Scientist: The target is pyridoxamine 5'-phosphate oxidase from Palleronia aestuarii, with this sequence: MDAVDDAAHPWRSPVLATTGLDGGAEARLVVLREACRDRAVIGAQTDLASPKVAELRAEPRATFLFWDPQTQVQLRARVDMKVIAGTELNAVWAAMPEVARLNYGNRPAPGTPIETPEDHDRTADRERFAVLTGHVVSLDVVDLSLDPHLRAVFDRGDGFQGKWLAP

The starting design is this minibinder: MSDSSSDVKLARLRVRVFGMPPTDEEMERAERIAAEDPAEGREILANYLMRASAARALGEDVSGQEARLIRQAERAGVSPEEIERLTR

Backbone model:
């Protein structure tokens, strides 16, 4: 079962941690749009004008943090992120429900100071639609449901074979 | 042996993270991808070998899938050393 198809799934909204433009840590929730186990790829959709896009273009190394309180499993996925935009996304955009397209094109751009909460206008702007594709470099898994707790890391460099870590 | 118990625990975690061994359809798709983009194909086939190895550690009979994946990986250019490591 992939978290992408279940809005209530705790892994549908992971934290994405990035390096800020000033070098500080930045983090926010994102909505997971793709999780491909075959290619170890994690995908999200975003507004191209969002600050996280500029951050990822400057430093593509990032971390997705997933937490499932029911299973008590934490997953940290270190990724190399690519920002995809332009005409190659036309089919994805066209297939999107119209109400969902309104998430991409808000004016003013995300993070812009406004005088009142209502000083923005949601518009569907294809030019603002971007896809973030994270190619997983390592997965660090902590299972807190057991005594003792289990922790392992799975690195792409050794074929995701896995090594135990101290929890 | 305690090492065998540890190996089983690790294999269970790998299956939970990466999933079950690939289906015949998935292996066929990986072969097509490898023919067009060998670098991408090698990554997918290495992932599939790792998933089959994890399932074998849990007692599943994956000998057919593993043999097929080894042949596909060799054709795609995965080194014998890496194949051996992934199938341990």
């Amino acid at each position: 079962m992939d978290a992408v198809d279940d809005a209530a799934h705790p892994w549908r909204s992971p934290v994405l941690a990035t390096t800020g433009l000033d070098g500080g840590a930045e983090a926010r929730l994102v909505v997971l749009r793709e999780a491909c186990r075959d290619r170890a790829v994690i995908g999200a959709q975003t507004d191209l004008a969002s600050p996280k896009v500029a951050e990822l273009r400057a430093e593509p190394r990032a971390t997705f943090l997933f937490w499932d309180p029911q299973t008590q499993v934490q997953l940290r996925a270190r990724v190399d992120m690519k920002v995809i935009a332009g005409t190659e996304l036309n089919a994805v955009w066209a297939a999107m429900p119209e109400v969902a397209r309104l998430n991409y094109g808000n004016r003013p751009a995300p993070g812009t100071p406004i005088e009142t909460p209502e000083d923005h206008d949601r518009t569907a702007d294809r030019e603002r639609f971007a896809v973030l594709t994270g190619h997983v470099v390592s997965l660090d898994v902590v299972d807190l449901s057991l005594d003792p707790h289990l922790r392992a890391v799975f690195d792409r460099g050794d074929g995701f074979q896995g090594k135990w870590l101290a929890p | 042996m305690s090492d065998s118990s540890s190996d089983v625990k690790l294999a269970r975690l790998r299956v939970r993270v990466f999933g079950m061994p690939p289906t015949d359809e998935e292996m066929e798709r990986a072969e097509r991808i490898a023919a067009e983009d060998p670098a991408e194909g090698r990554e997918i086939l290495a992932n599939y070998l790792m998933r089959a190895s994890a399932a074998r550690a849990l007692g599943e009979d994956v000998s057919g899938q593993e043999a097929r994946l080894i042949r596909q990986a060799e054709r795609a250019g995965v080194s014998p050393e890496e194949i051996e490591r992934l199938t341990r």

Colleague: All structures and binding effects here are computed rather than measured, so they may be mistaken.

Scientist: Would F18E with N47H disrupt binding to the target?

Colleague: Yes, predicted binding suffers. The binder's Phe18, in helix 1, lies against the target's Leu139, Phe154 and Phe160, while Asn47, in helix 3, hydrogen-bonds to the target's Arg37 backbone. The variant has no reliable docked model. A charge probably suits that oily patch poorly, but either mutation could be responsible.

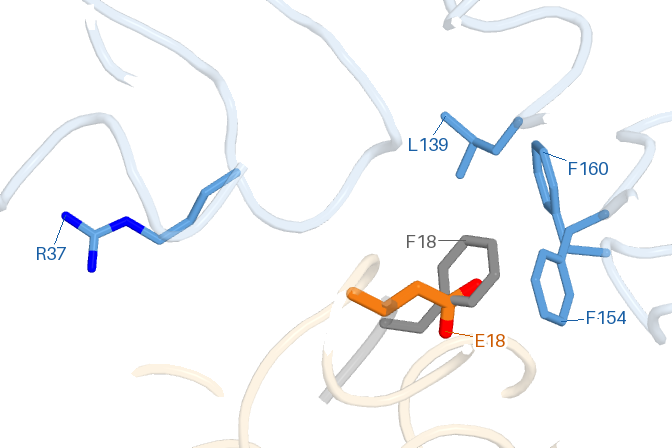
F18E near the target's Arg37, Leu139, Phe154 and Phe160, with the old side chain gray, the new one orange and target residues blue. Each close-up shows one of several predicted models, with close polar atoms joined by dashes; some don't hold up in repeat predictions, and the text doesn't count them.

Scientist: Is G19E with L86V an upgrade?

Colleague: No, a predicted downgrade, with the binder's placement uncertain. Its loop residue Gly19 grazes the target's Arg37, and Leu86, in helix 5, rests on the target's Gly159. Glutamate might restrict the loop, or valine might not reach far enough.

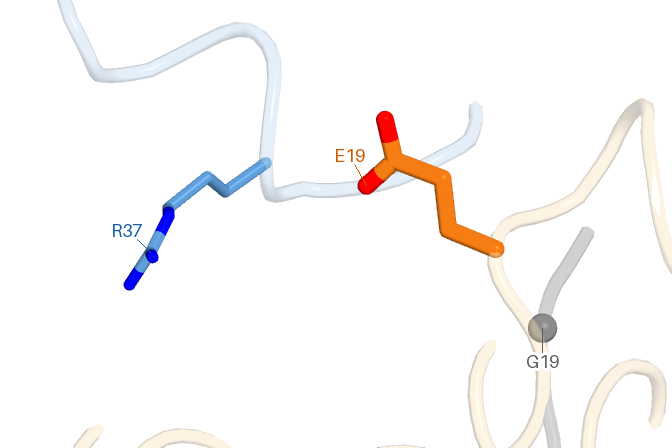
G19E beside the target's Arg37.

Scientist: Can you tell me whether L13A improves or worsens binding?

Colleague: It worsens predicted binding. The binder's Leu13, in helix 1, covers Val141 and Phe154 on the target's strands. Alanine yields no convincing complex, presumably because it is too small to cover that hydrophobic surface.

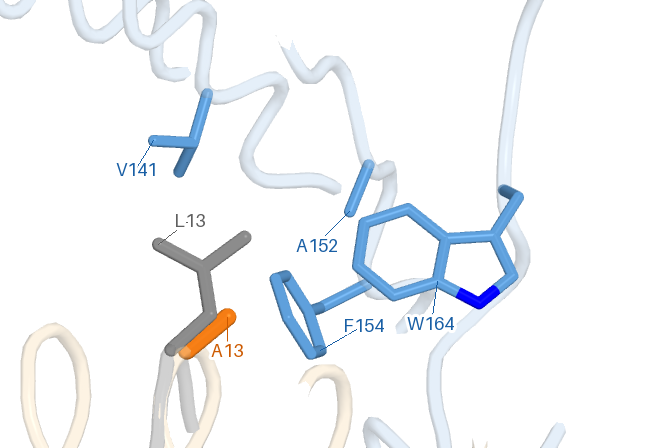
L13A with the target's Val141, Ala152, Phe154 and Trp164.

Scientist: How would you classify S6P with R85V: affinity-enhancing, affinity-reducing or neutral?

Colleague: Affinity-enhancing, as modelled, so it becomes the running best. The binder's Ser6, early in helix 1, hydrogen-bonds to the target's Trp164, and proline keeps a bond through its backbone. In helix 5, Arg85 and its valine replacement both only skim the target's Asp158 and Gln161. These contacts don't explain the gain or single out either mutation.

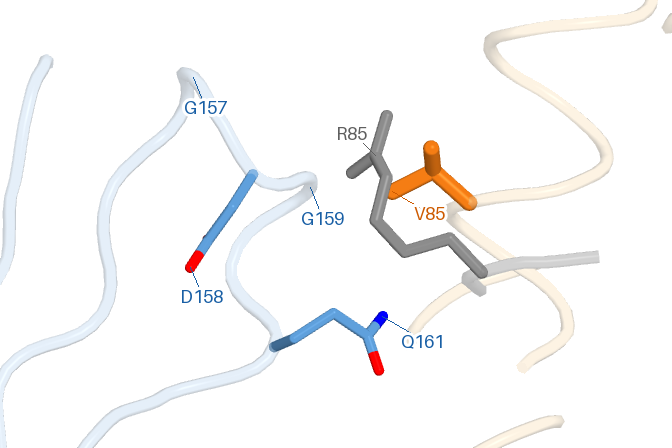
R85V near the target's Gly157, Asp158, Gly159 and Gln161.

Scientist: What does V17M with F18G do to binding?

Colleague: It greatly weakens predicted binding, leaving no dependable pose. The binder's Val17 brushes the target's Arg37, Leu139 and Val141. Next door, glycine removes Phe18's ring from its hydrophobic patch and may loosen helix 1, though methionine could share the blame.

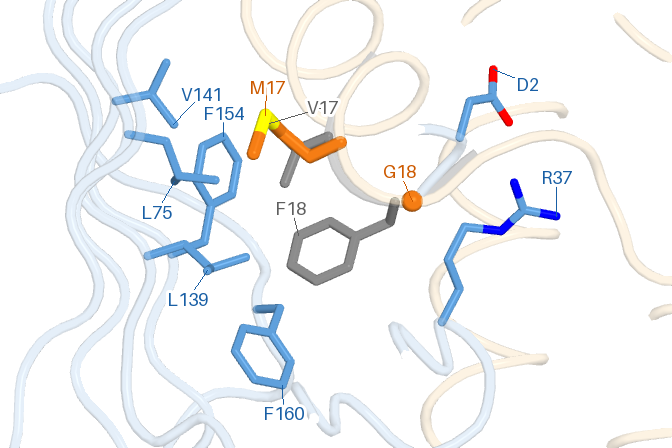
V17M and F18G amid target residues including Leu75, Leu139, Val141, Phe154 and Phe160.

Scientist: Does the binder bind better with V17I and E43P?

Colleague: No, the prediction is about the same. The larger isoleucine settles against the target's Val141 and Phe154. In helix 3, proline gives up Glu43's salt bridge to the target's Arg156 and just grazes its Asp38. The effects may cancel, or both may be small.

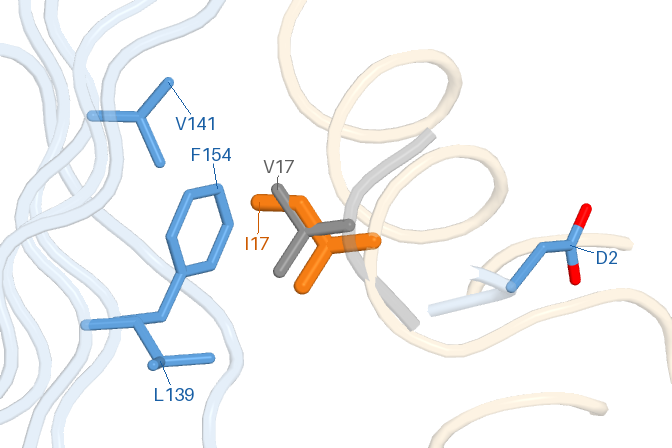
V17I with the target's Asp2, Leu139, Val141 and Phe154.

Scientist: Would R14K disrupt binding?

Colleague: No, it greatly enhances predicted binding and joins the running best. Like arginine, this helix 1 lysine lies against the target's Phe154 and Gln161 and hydrogen-bonds to the Gln161 backbone. A further bond to Gln161 disappears, while the binder's Val17 now meets the target's Leu75. The slimmer side chain may let the helix seat better, though the contacts hardly explain so large a gain.

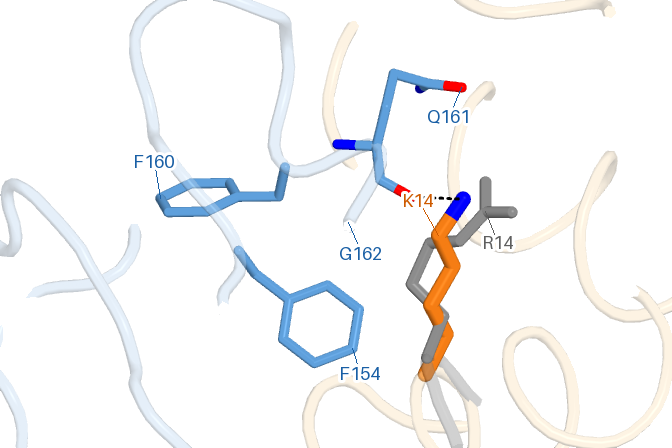
R14K with the target's Phe154, Phe160, Gln161 and Gly162.

Scientist: Is M50N an upgrade?

Colleague: No, it is modelled as a downgrade. The binder's Met50, in helix 3, lightly touches the target loop from Gly159 to Gln161. Asparagine adds a hydrogen bond to the Phe160 backbone, but the binder's Val17 and Asn47 lose their packing against the target's Leu75 and Asp38, respectively. That loss may outweigh the new bond.

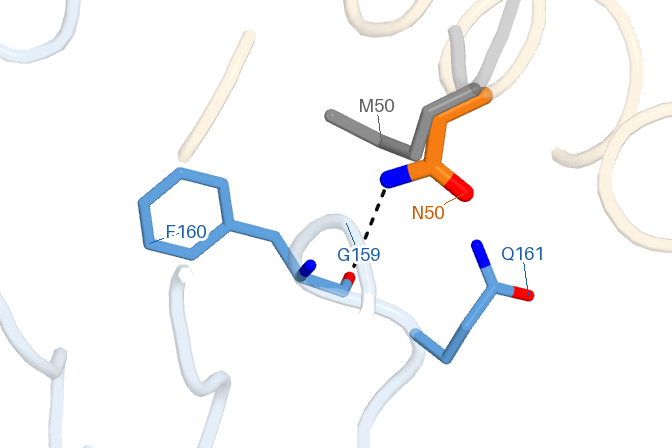
M50N beside the target's Gly159, Phe160 and Gln161.

Scientist: Does L13D improve or worsen binding?

Colleague: It worsens predicted binding severely, and no credible complex emerges. In the running best, Leu13 only brushes the target's Val141, Ala152 and Phe154, but those neighbors are nonpolar. Aspartate would probably shed water there without finding a partner for its charge.

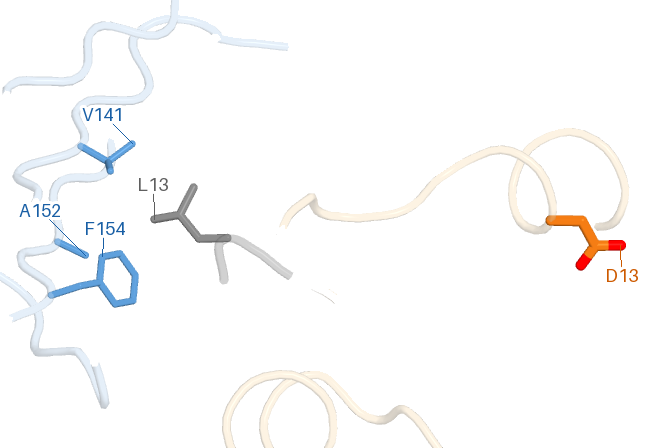
L13D laid onto the earlier design's pose, near the target's Val141, Ala152 and Phe154.

Scientist: How would you classify E43D with M50N?

Colleague: Affinity-reducing, by prediction. Asp43 keeps the salt bridge to the target's Arg156, and Asn50 hydrogen-bonds to the target's Gln161 and the backbones of Gly159 and Phe160. However, the same packing by Val17 and Asn47 disappears, and the binder's Glu26 nears the target's similarly charged Asp38. M50N also fares worse alone, so E43D need not be at fault.

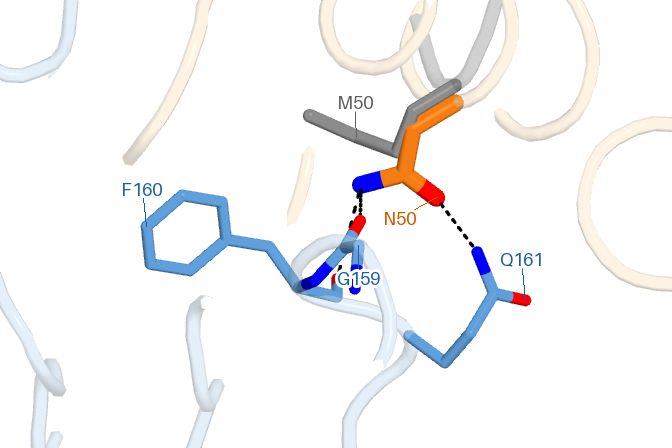
M50N with the target's Gly159, Phe160 and Gln161.

Scientist: What does L13F do to binding?

Colleague: It weakens binding in the prediction. Where leucine makes light contact, the ring presses on the target's Asp143, Leu150, Arg151, Ala152, Phe154 and Trp164. The broader contact doesn't explain the loss, unless it reflects crowding. Since alanine and aspartate also fare worse, the site seems to favor a medium-sized hydrophobic residue.

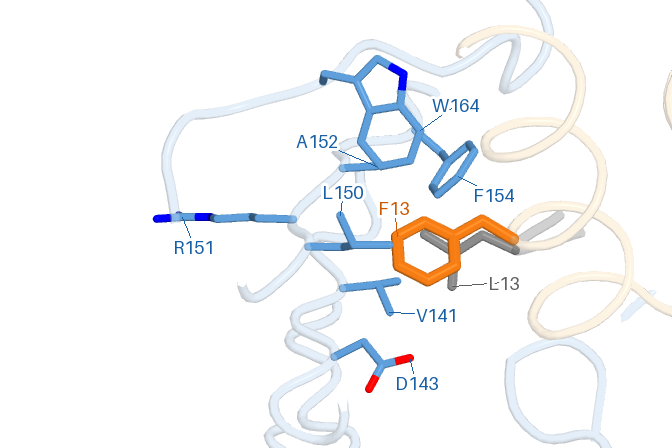
L13F among target residues including Asp143, Leu150, Arg151, Ala152, Phe154 and Trp164.

Scientist: Does the binder bind better with K14L?

Colleague: No, it is predicted to bind far worse. Leucine still touches the target's Phe154 but loses both the packing and the backbone hydrogen bond at Gln161. The binder's Met50 gains contact with the target's Phe160, while Val17 leaves Leu75. Position 14 apparently needs the reach and hydrogen-bonding tip that lysine and arginine share.

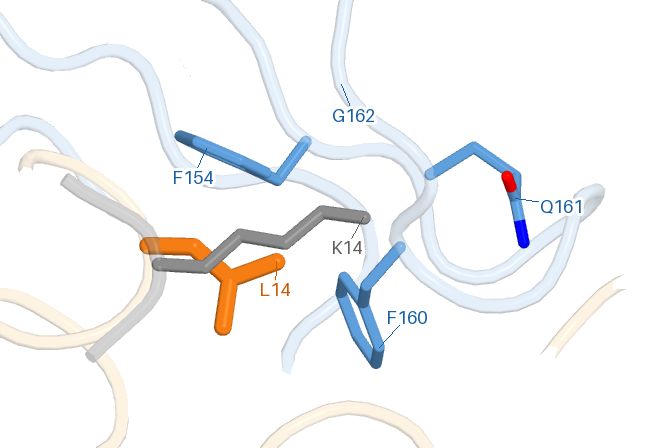
K14L with the target's Phe154, Phe160, Gln161 and Gly162.

Scientist: Would E43Q disrupt binding?

Colleague: No, predicted binding looks undisturbed, and the running best stays. Uncharged glutamine loses the salt bridge to the target's Arg156 and only skims its Asp38, which the binder's Glu26 also approaches. Together with the E43P variant, this suggests the bridge is dispensable.

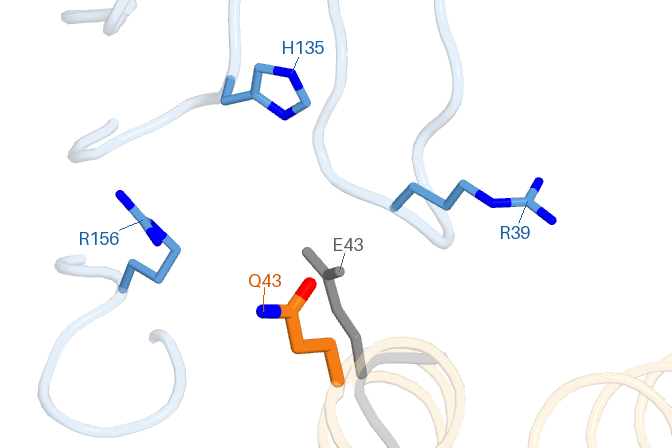
E43Q near the target's Arg39, His135 and Arg156.

Scientist: Is P6D with L86K an upgrade?

Colleague: No, a computed downgrade. Asp6, like proline, grazes the target's Trp164, and Lys86 turns light loop contact into a hydrogen bond to the target's Gly159 backbone. The binder's Lys9 picks up the target's Leu150, and Val17 trades Leu75 for Leu139 and Val141. Meanwhile, the binder's Leu10 leaves Gly162, and Asn47 loses its bond to Arg37. This rearrangement may be the cost, but it can't be pinned on either mutation.

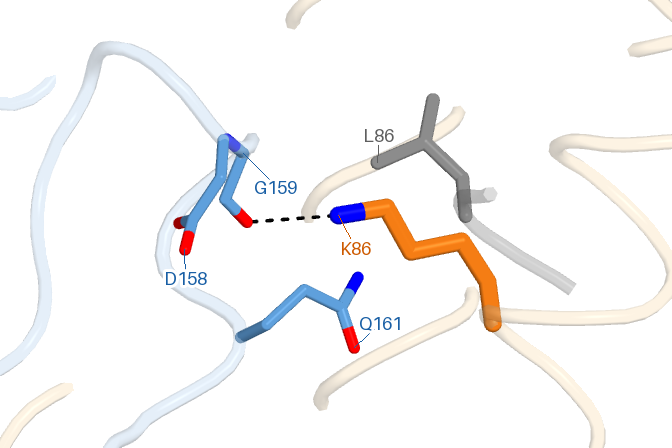
L86K beside the target's Asp158, Gly159 and Gln161.

Scientist: Does E40D improve or worsen binding?

Colleague: It improves predicted binding and is carried forward. The binder's Glu40, in helix 3, both leans on the target's Arg39 and forms a salt bridge with it. Aspartate keeps only the bridge. A shorter side chain may sacrifice less flexibility in pairing, but the contacts alone don't explain the gain.

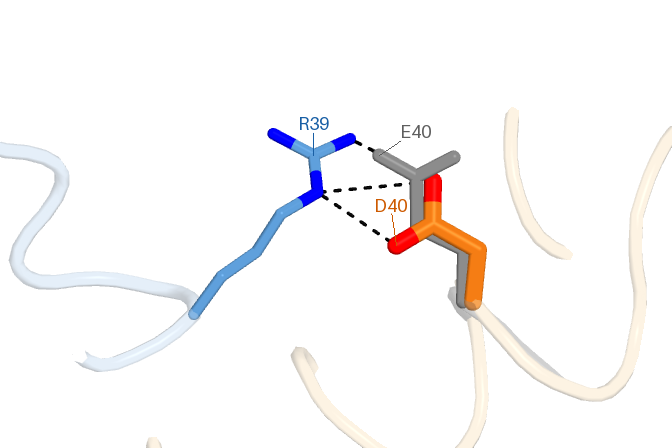
E40D beside the target's Arg39.

Scientist: Which design is best overall?

Colleague: The one carrying S6P, R14K, E40D and R85V. It is predicted to bind far better than the start, with a confidently modelled interface: MSDSSPDVKLARLKVRVFGMPPTDEEMERAERIAAEDPADGREILANYLMRASAARALGEDVSGQEARLIRQAERAGVSPEEIEVLTR

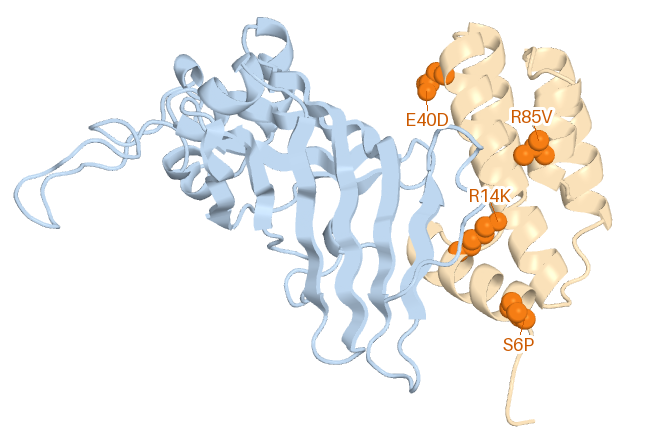
The whole final complex, with the target pale blue, the binder pale orange and side chains that differ from the start as orange spheres.

Scientist: What does this target want from a binder?

Colleague: The predictions favor hydrophobic side chains along binder helix 1, with Leu10, Leu13, Val17 and Phe18 covering the surface formed by the target's Leu75, Leu139, Phe154, Phe160 and Trp164. At position 14 they favor lysine, reaching past the target's Phe154 to the Gln161 backbone.

Helix 3 supplies polar partners for a target loop: Asp40 for Arg39, Asn47 for the Arg37 backbone, and Tyr48 and Arg51 for Asp38. Position 43 tolerates losing its charge. Pro6 and Val85 are favored as a pair, with Val85 and Leu86 resting on the target's Gln161 and Gly159.

The predictions argue against a tiny, acidic or bulky aromatic residue at 13, leucine at 14 and asparagine at 50. Replacing Phe18 also looks risky, although it changes only alongside other mutations. Extra hydrogen bonds or broader contact are not enough to improve predicted binding, particularly when existing packing is lost.